# Reshaping a nanobody against a RelE/StbE toxin

The target is a RelE/StbE family addiction module toxin from the Parcubacteria group: MASVKWSEDALKDLGRIDFVIAERIAAKVTWLEENFADIVPEKLHRDLSGLYKLRVGDYRVEYSVRGDFIIIEAVGHRRDIYRS

The binder starts as this nanobody: QVQLQESGGGLVQAGGSLRLSCAASGGTYRIVVLAWFRQAPGKAREFAAGILWVVGNTDYEDSVKGRFTISRDNAKNTMYLQMNSLKPEDTAVYYCAAGTPFSSDGPRRYSNADYWGKGTQVTVSS

Backbone model:
């Protein structure tokens, strides 16, 4: 059974995102927590960095897995230089 | 099951203030968002304010922005709505609502929220 923890950086990222989109992201992360045993996480890089991604519309949640914890490391628009 | 109980409603003169509380109990670990909705006589229930339970982001309907402040105390499983500069048009039954499902609709459509309180009356006289 996995438990989500939000990093300080990820919370700051959410603070810059529109509330409706931030709610969708938070809901999808809750879904991830509840369904983690049944999914195959999508890796972010081929170099085995240990980072995975979760897609929410035009946004991406980057997370790592450490034991029974899912650590939300960052949240951002697919193209960071544009506002959502 | 999540249970929601509102308190703090009452009668107040225009320009006055009230603070509403919504206490959550039961399976609160699944709550993603808490929100206040209000329903004036003869009108549809409408979103007033919402807060993402764990992360703390807030949202407000334009008509209350700057006058209402939503907050939470996770240790007490309680959400608050501080209502300042009240106007007669704020008169309504105020409902606490909780959403747990993933949804593309967002908090403004929580008329279909998973759990609702019974409501508390706020009456603003001129």
């Amino acid at each position: 059974m996995a438990s989500v923890k939000w990093s300080e950086d990820a919370l700051k990222d959410l603070g810059r995102i529109d509330f409706v989109i931030a709610e969708r992201i938070a809901a999808k992360v809750t879904w991830l927590e509840e369904n983690f045993a049944d999914i195959v996480p999508e890796k972010l890089h081929r170099d085995l960095s240990g980072l995975y991604k979760l897609r929410v519309g035009d946004y991406r949640v980057e997370y790592s897995v450490r034991g029974d914890f899912i650590i939300i490391e960052a949240v951002g628009h697919r193209r960071d230089i544009y506002r959502s | 099951q999540v249970q929601l109980q509102e308190s703090g409603g009452g009668l107040v003169q225009a320009g006055g203030s009230l603070r509403l509380s919504c206490a959550a109990s039961g399976g609160t670990y699944r709550i993603v968002v808490l929100a206040w909705f209000r329903q004036a006589p003869g009108k549809a229930r409408e979103f007033a304010a919402g807060i993402l339970w764990v992360v703390g982001n807030t949202d407000y309907e334009d008509s209350v922005k700057g006058r209402f402040t939503i907050s939470r105390d996770n240790a007490k499983n309680t959400m608050y709505l501080q209502m300042n500069s009240l106007k007669p048009e704020d008169t309504a039954v105020y409902y606490c609502a909780a959403g747990t499902p993933f949804s593309s609709d967002g908090p403004r459509r929580y008329s279909n929220a998973d759990y609702w309180g019974k409501g508390t009356q706020v009456t603003v006289s001129s």

The site is mostly helical. It offers the target's aromatic W6, F19 and W31, aliphatic L11 and L14, small A22, A26 and A27, and acidic E23 and E34. Numbering runs sequentially along each chain, without an antibody scheme.

Every structure and outcome here is computed, and none has been confirmed by experiment. Each round makes substitutions in the binder and compares the result with the parent sequence, the best design so far.

## 1. P107I

The starting nanobody has no reliably modelled position on the target. What happens when P107 in CDR3 becomes isoleucine?

The variant ranks far higher and becomes the parent sequence. I107 rests against the target's E23 and hydrogen-bonds to it through its backbone. Proline lacks an amide hydrogen and restricts the loop, so replacing it plausibly permits this bond.

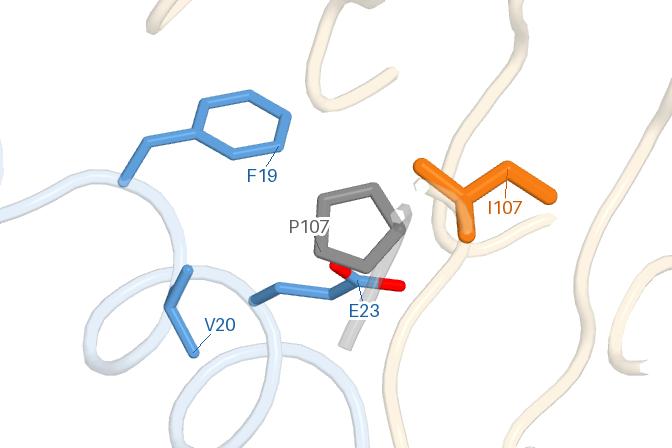
P107I beside target F19, V20 and E23, with the old side chain gray, the new one orange and target residues blue. In every panel, a dashed line is a polar contact in that particular model; a bond that most other predictions lack is treated as absent in the text.

## 2. I107K

Since I107 touches the target's acidic E23, how does a positive lysine fare there?

Predicted binding is sharply reduced, and no dependable complex emerges. A nearby opposite charge is evidently not enough; the position may need a branched, nonpolar side chain.

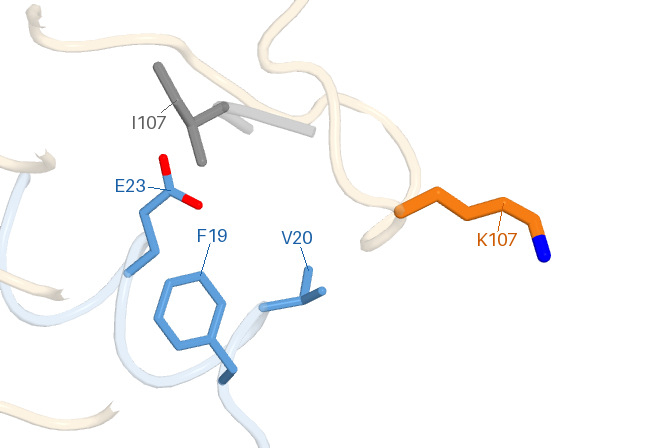
I107K overlaid on the parent's pose, near target F19, V20 and E23.

## 3. R30G/D59E

R30 in CDR1 grazes target T30 and E34, while D59 in CDR2 lies against F19. What follows from removing one side chain and lengthening the other?

The pair ranks far lower, with no settled placement. Either substitution could be responsible.

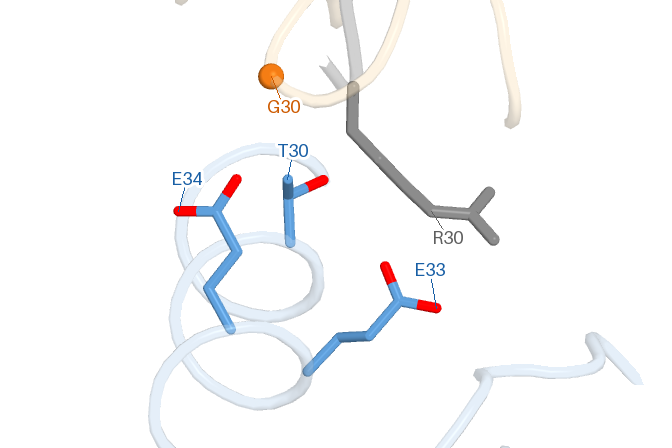
R30G overlaid on the parent's pose, near target T30, E33 and E34.

## 4. V33S/N57R/G106K

The binder's V33 contacts target F19 and E23, N57 hydrogen-bonds to the L14 backbone, and G106 skims E23. What do a hydroxyl and two positive charges bring?

This variant greatly underperforms in silico. S33 hydrogen-bonds to E23, and R57 to the backbone of L14 and I17, but K106 finds no lasting partner. Position 33 leaves F19 and I107 loses its backbone bond, losses that may outweigh the new bonds.

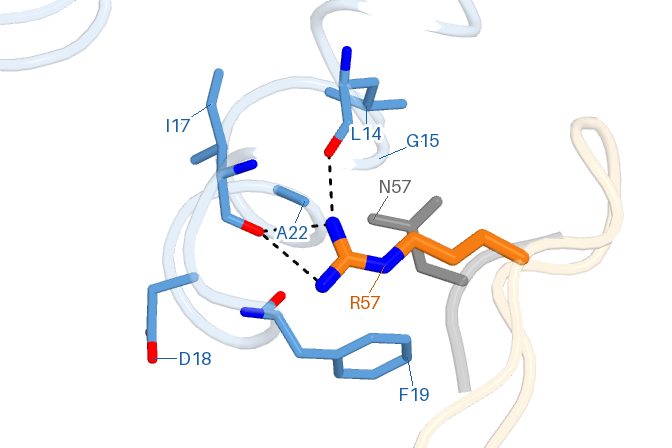
N57R among target L14, G15, I17, D18, F19 and A22.

## 5. G106Y

What if the binder's G106, at the fringe of target E23, alone becomes tyrosine?

The design ranks far lower and cannot be placed with confidence. The loop may need glycine's small size or flexibility, which would also fit the lysine result.

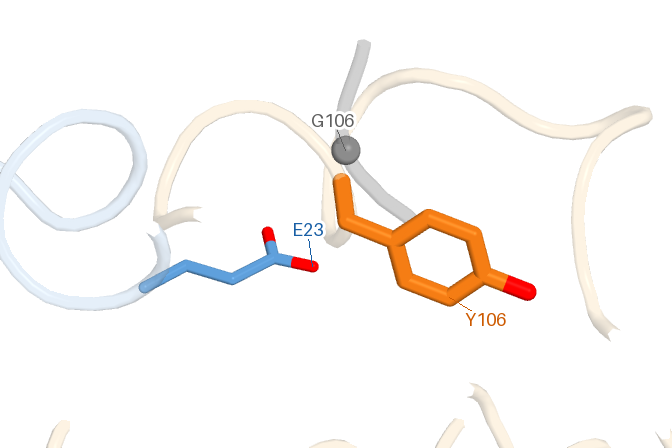
G106Y overlaid on the parent's pose, beside target E23.

## 6. D59Y

The binder's D59 leans on target F19. How does an aromatic ring compare with that acid?

Predicted binding is reduced. Y59 contacts F19 and A22 and hydrogen-bonds to the L14 backbone, but N57 shifts its bond from L14 to L11, V55 leaves L14, and I107 loses its bond to E23. The local gain seems to unsettle the wider interface.

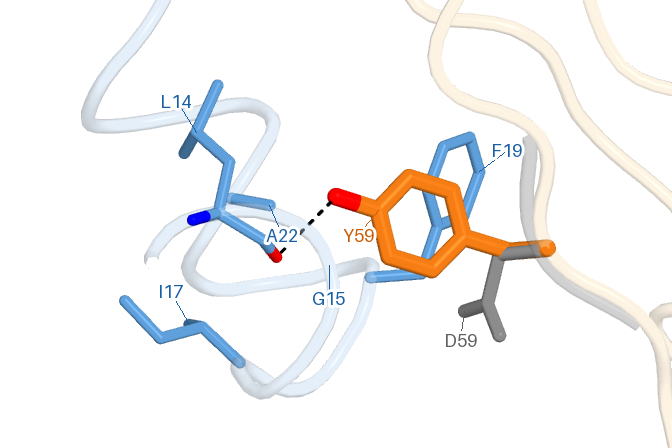
D59Y with the old binder overlaid on the new pose, near target L14, G15, I17, F19 and A22.

## 7. V55F/G106K

V55 in CDR2 sits against target W6, L11 and L14, and G106 brushes E23. Where do phenylalanine and lysine take the design?

It ranks far lower, and its placement becomes uncertain. Every change to G106 so far has accompanied a large drop, so the phenylalanine cannot be judged separately.

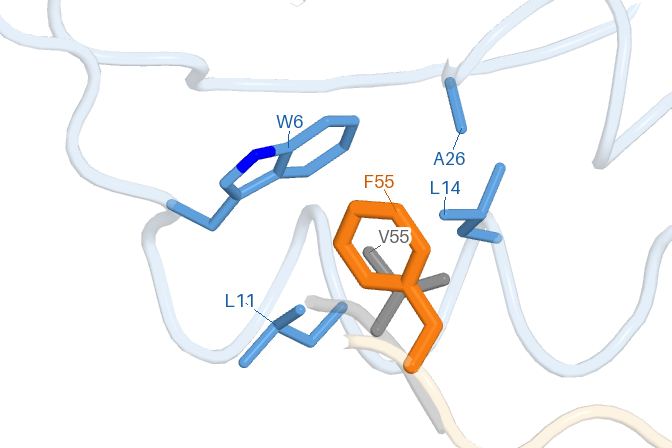
V55F near target W6, L11, L14 and A26.

## 8. G50D

G50 in CDR2 only just reaches target F19. What does adding an aspartate side chain do?

Predicted binding is greatly reduced, leaving no clear docking arrangement. A carboxylate probably crowds the space beside F19 or is costly to bury there.

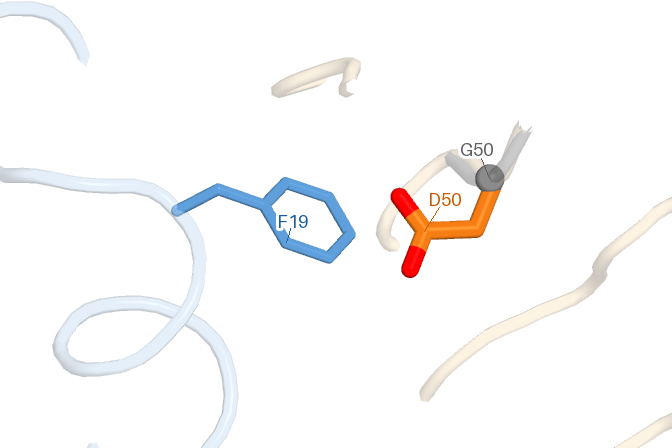
G50D overlaid on the parent's pose, beside target F19.

## 9. V32M/L52H

The binder's V32 covers target A26, A27 and T30, and its L52 covers F19, A22 and E23. How do methionine and histidine serve on this helix?

Together they underperform heavily in silico, without a credible pose. The alanine-rich face may favor close-fitting aliphatic partners, although added length and added polarity are not separated here.

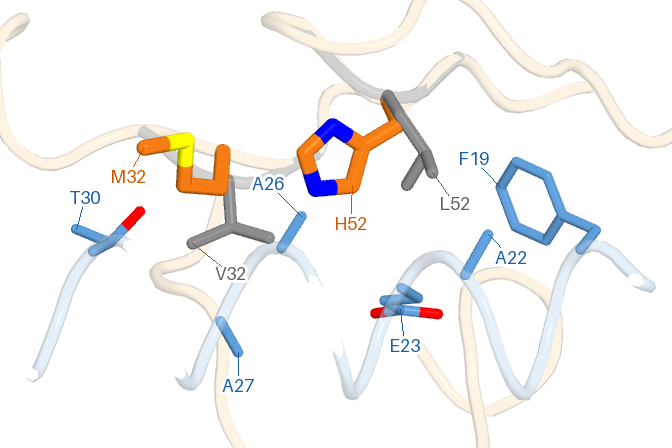
V32M/L52H overlaid on the parent's pose, along target F19, A22, E23, A26, A27 and T30.

## 10. V55S/Y110E

The binder's V55 meets target W6, L11 and L14, whereas Y110 in CDR3 has no consistent contact. What comes of making both more polar?

The variant ranks higher, and both substitutions enter the parent sequence. S55 keeps only L14, and E110 stays off the target. Nearby, V54 gains target W6 and N57 bonds to the I17 backbone, while V32 loses T30. Serine may let CDR2 settle differently, though E110 could contribute indirectly.

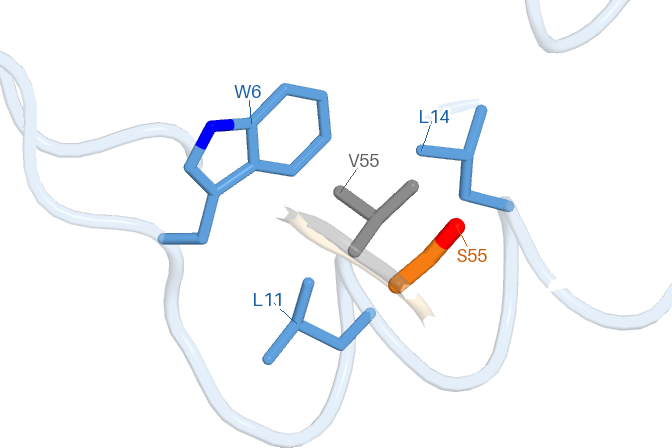
V55S beside target W6, L11 and L14.

## 11. Y29S/S104G/D105G

Y29 in CDR1 lightly touches target T30 and E34; S104 and D105 in CDR3 have no stable partners. What happens when all three shrink?

Predicted binding is improved, and all three are carried forward. The new residues make only glancing contacts, but the binder's P101 now meets target W31, and the G106 backbone hydrogen-bonds to E23. The glycines may let CDR3 lie closer to the helix, though no substitution is isolated.

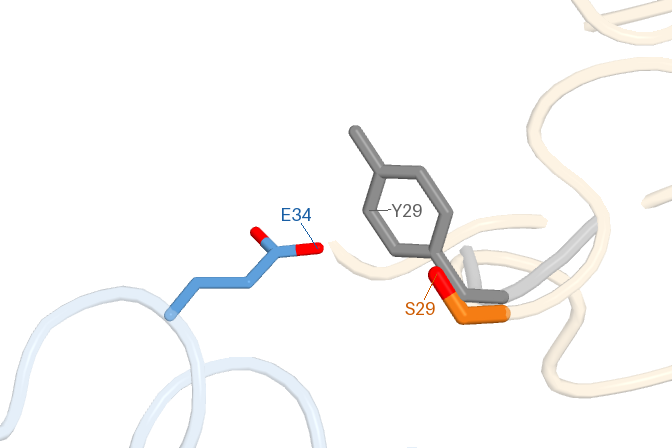
Y29S near target E34.

## 12. R30E/S55R

The binder's R30 now forms a salt bridge with target E34, and S55 rests on L14. What is the effect of glutamate at the first position and arginine at the second?

The design ranks far lower and has no trustworthy pose. E30 would be expected to repel E34, and R55 may be too large and charged for the leucine patch.

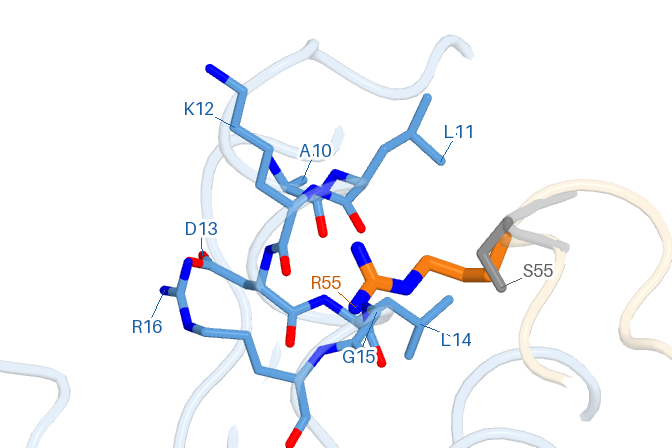
S55R overlaid on the parent's pose, beside target A10 through R16.

## 13. R30Y/V33Y/P101H

The binder's R30 pairs with target E34, V33 touches E23, and P101 lies on T30 and W31. How do three aromatic rings fare in their place?

They underperform by a wide margin in silico, and the complex is poorly defined. Losing the salt bridge and crowding the helix are both plausible causes.

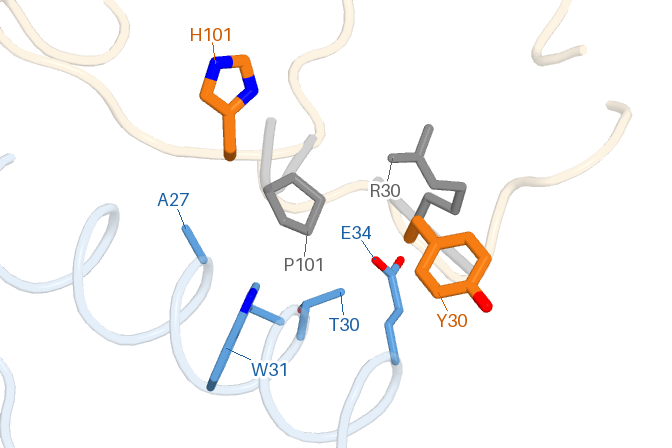
R30Y and P101H overlaid on the parent's pose, near target A27, T30, W31 and E34.

## 14. R30K/S55Y/D59E

The binder's R30, S55 and D59 engage target E34, L14 and F19, respectively. What if both charges are preserved while serine becomes tyrosine?

Predicted binding is much reduced. Y55 hydrogen-bonds to W6 and contacts L14 and A26, and E59 retains F19. However, K30 makes no salt bridge, V54 loses W6, and N57 loses its I17 bond. Lysine may not reproduce arginine's geometry, and tyrosine may displace its neighbors.

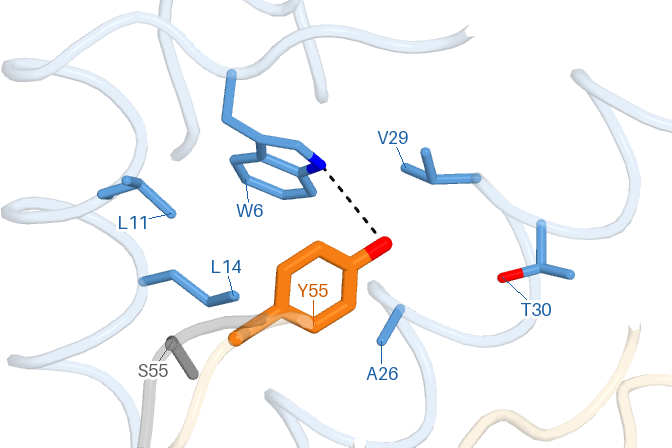
S55Y among target W6, L11, L14, A26, V29 and T30.

## 15. D59W/P101W/I107Y

The binder's D59 and I107 both touch target F19, I107 also holds E23, and P101 meets T30 and W31. What results from setting large rings against these aromatic neighbors?

The variant ranks far lower, with no convincing placement. Excess bulk is a likely reason, but the cost cannot be assigned to one position.

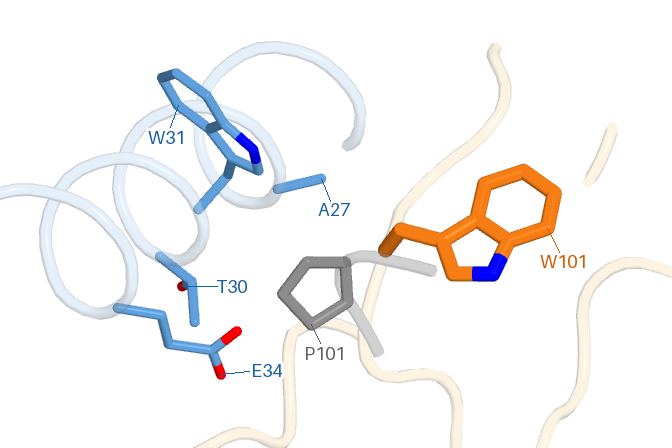
P101W overlaid on the parent's pose, near target A27, T30, W31 and E34.

## 16. L52S/G105Y

The binder's L52 spans target F19, A22 and E23, while G105 grazes E23 and A27. How does shrinking one and enlarging the other turn out?

Predicted binding is steeply reduced, and the pose becomes unreliable. Serine probably gives up hydrophobic packing, while tyrosine may hinder the glycine-rich loop.

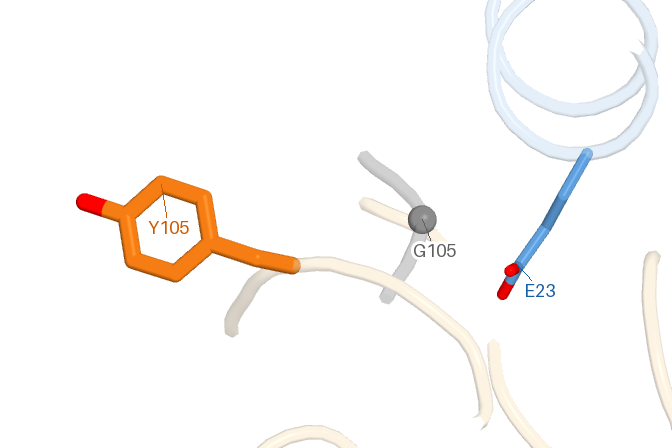
G105Y overlaid on the parent's pose, beside target E23.

## What this target wants

The best design comes from round 11 and carries Y29S/V55S/S104G/D105G/P107I/Y110E: QVQLQESGGGLVQAGGSLRLSCAASGGTSRIVVLAWFRQAPGKAREFAAGILWVSGNTDYEDSVKGRFTISRDNAKNTMYLQMNSLKPEDTAVYYCAAGTPFSGGGIRRESNADYWGKGTQVTVSS

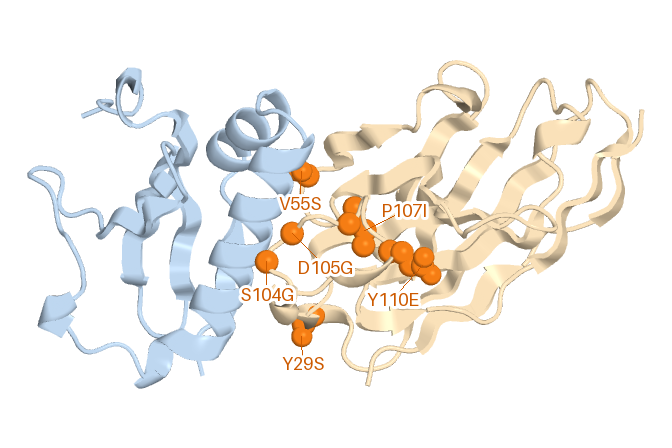
The final complex, with the target pale blue, the binder pale orange and side chains that differ from the start as orange spheres.

The predictions favor modest nonpolar side chains along the target's helix: L52 and I107 at F19, V33 at E23, V32 over A26, A27 and T30, and P101 at W31. Isoleucine at 107 has the clearest support, since it is tested alone. Polar contacts complete the fit, with the binder's 106 and 107 backbones bonding to E23, R30 pairing with E34, and N57 bonding to the backbone of L14 and I17. In CDR2, the favored arrangement sets V54 on target W6 and L11, a small S55 on L14, and D59 on F19.

They also favor keeping glycine at binder positions 50 and 106, and avoiding lysine at 107 and tyrosine at 59. Polar replacements for L52, loss of R30 and other added rings appear unfavorable too, though only tested in combination. A larger side chain can gain contacts of its own while the modelled interface as a whole gets worse.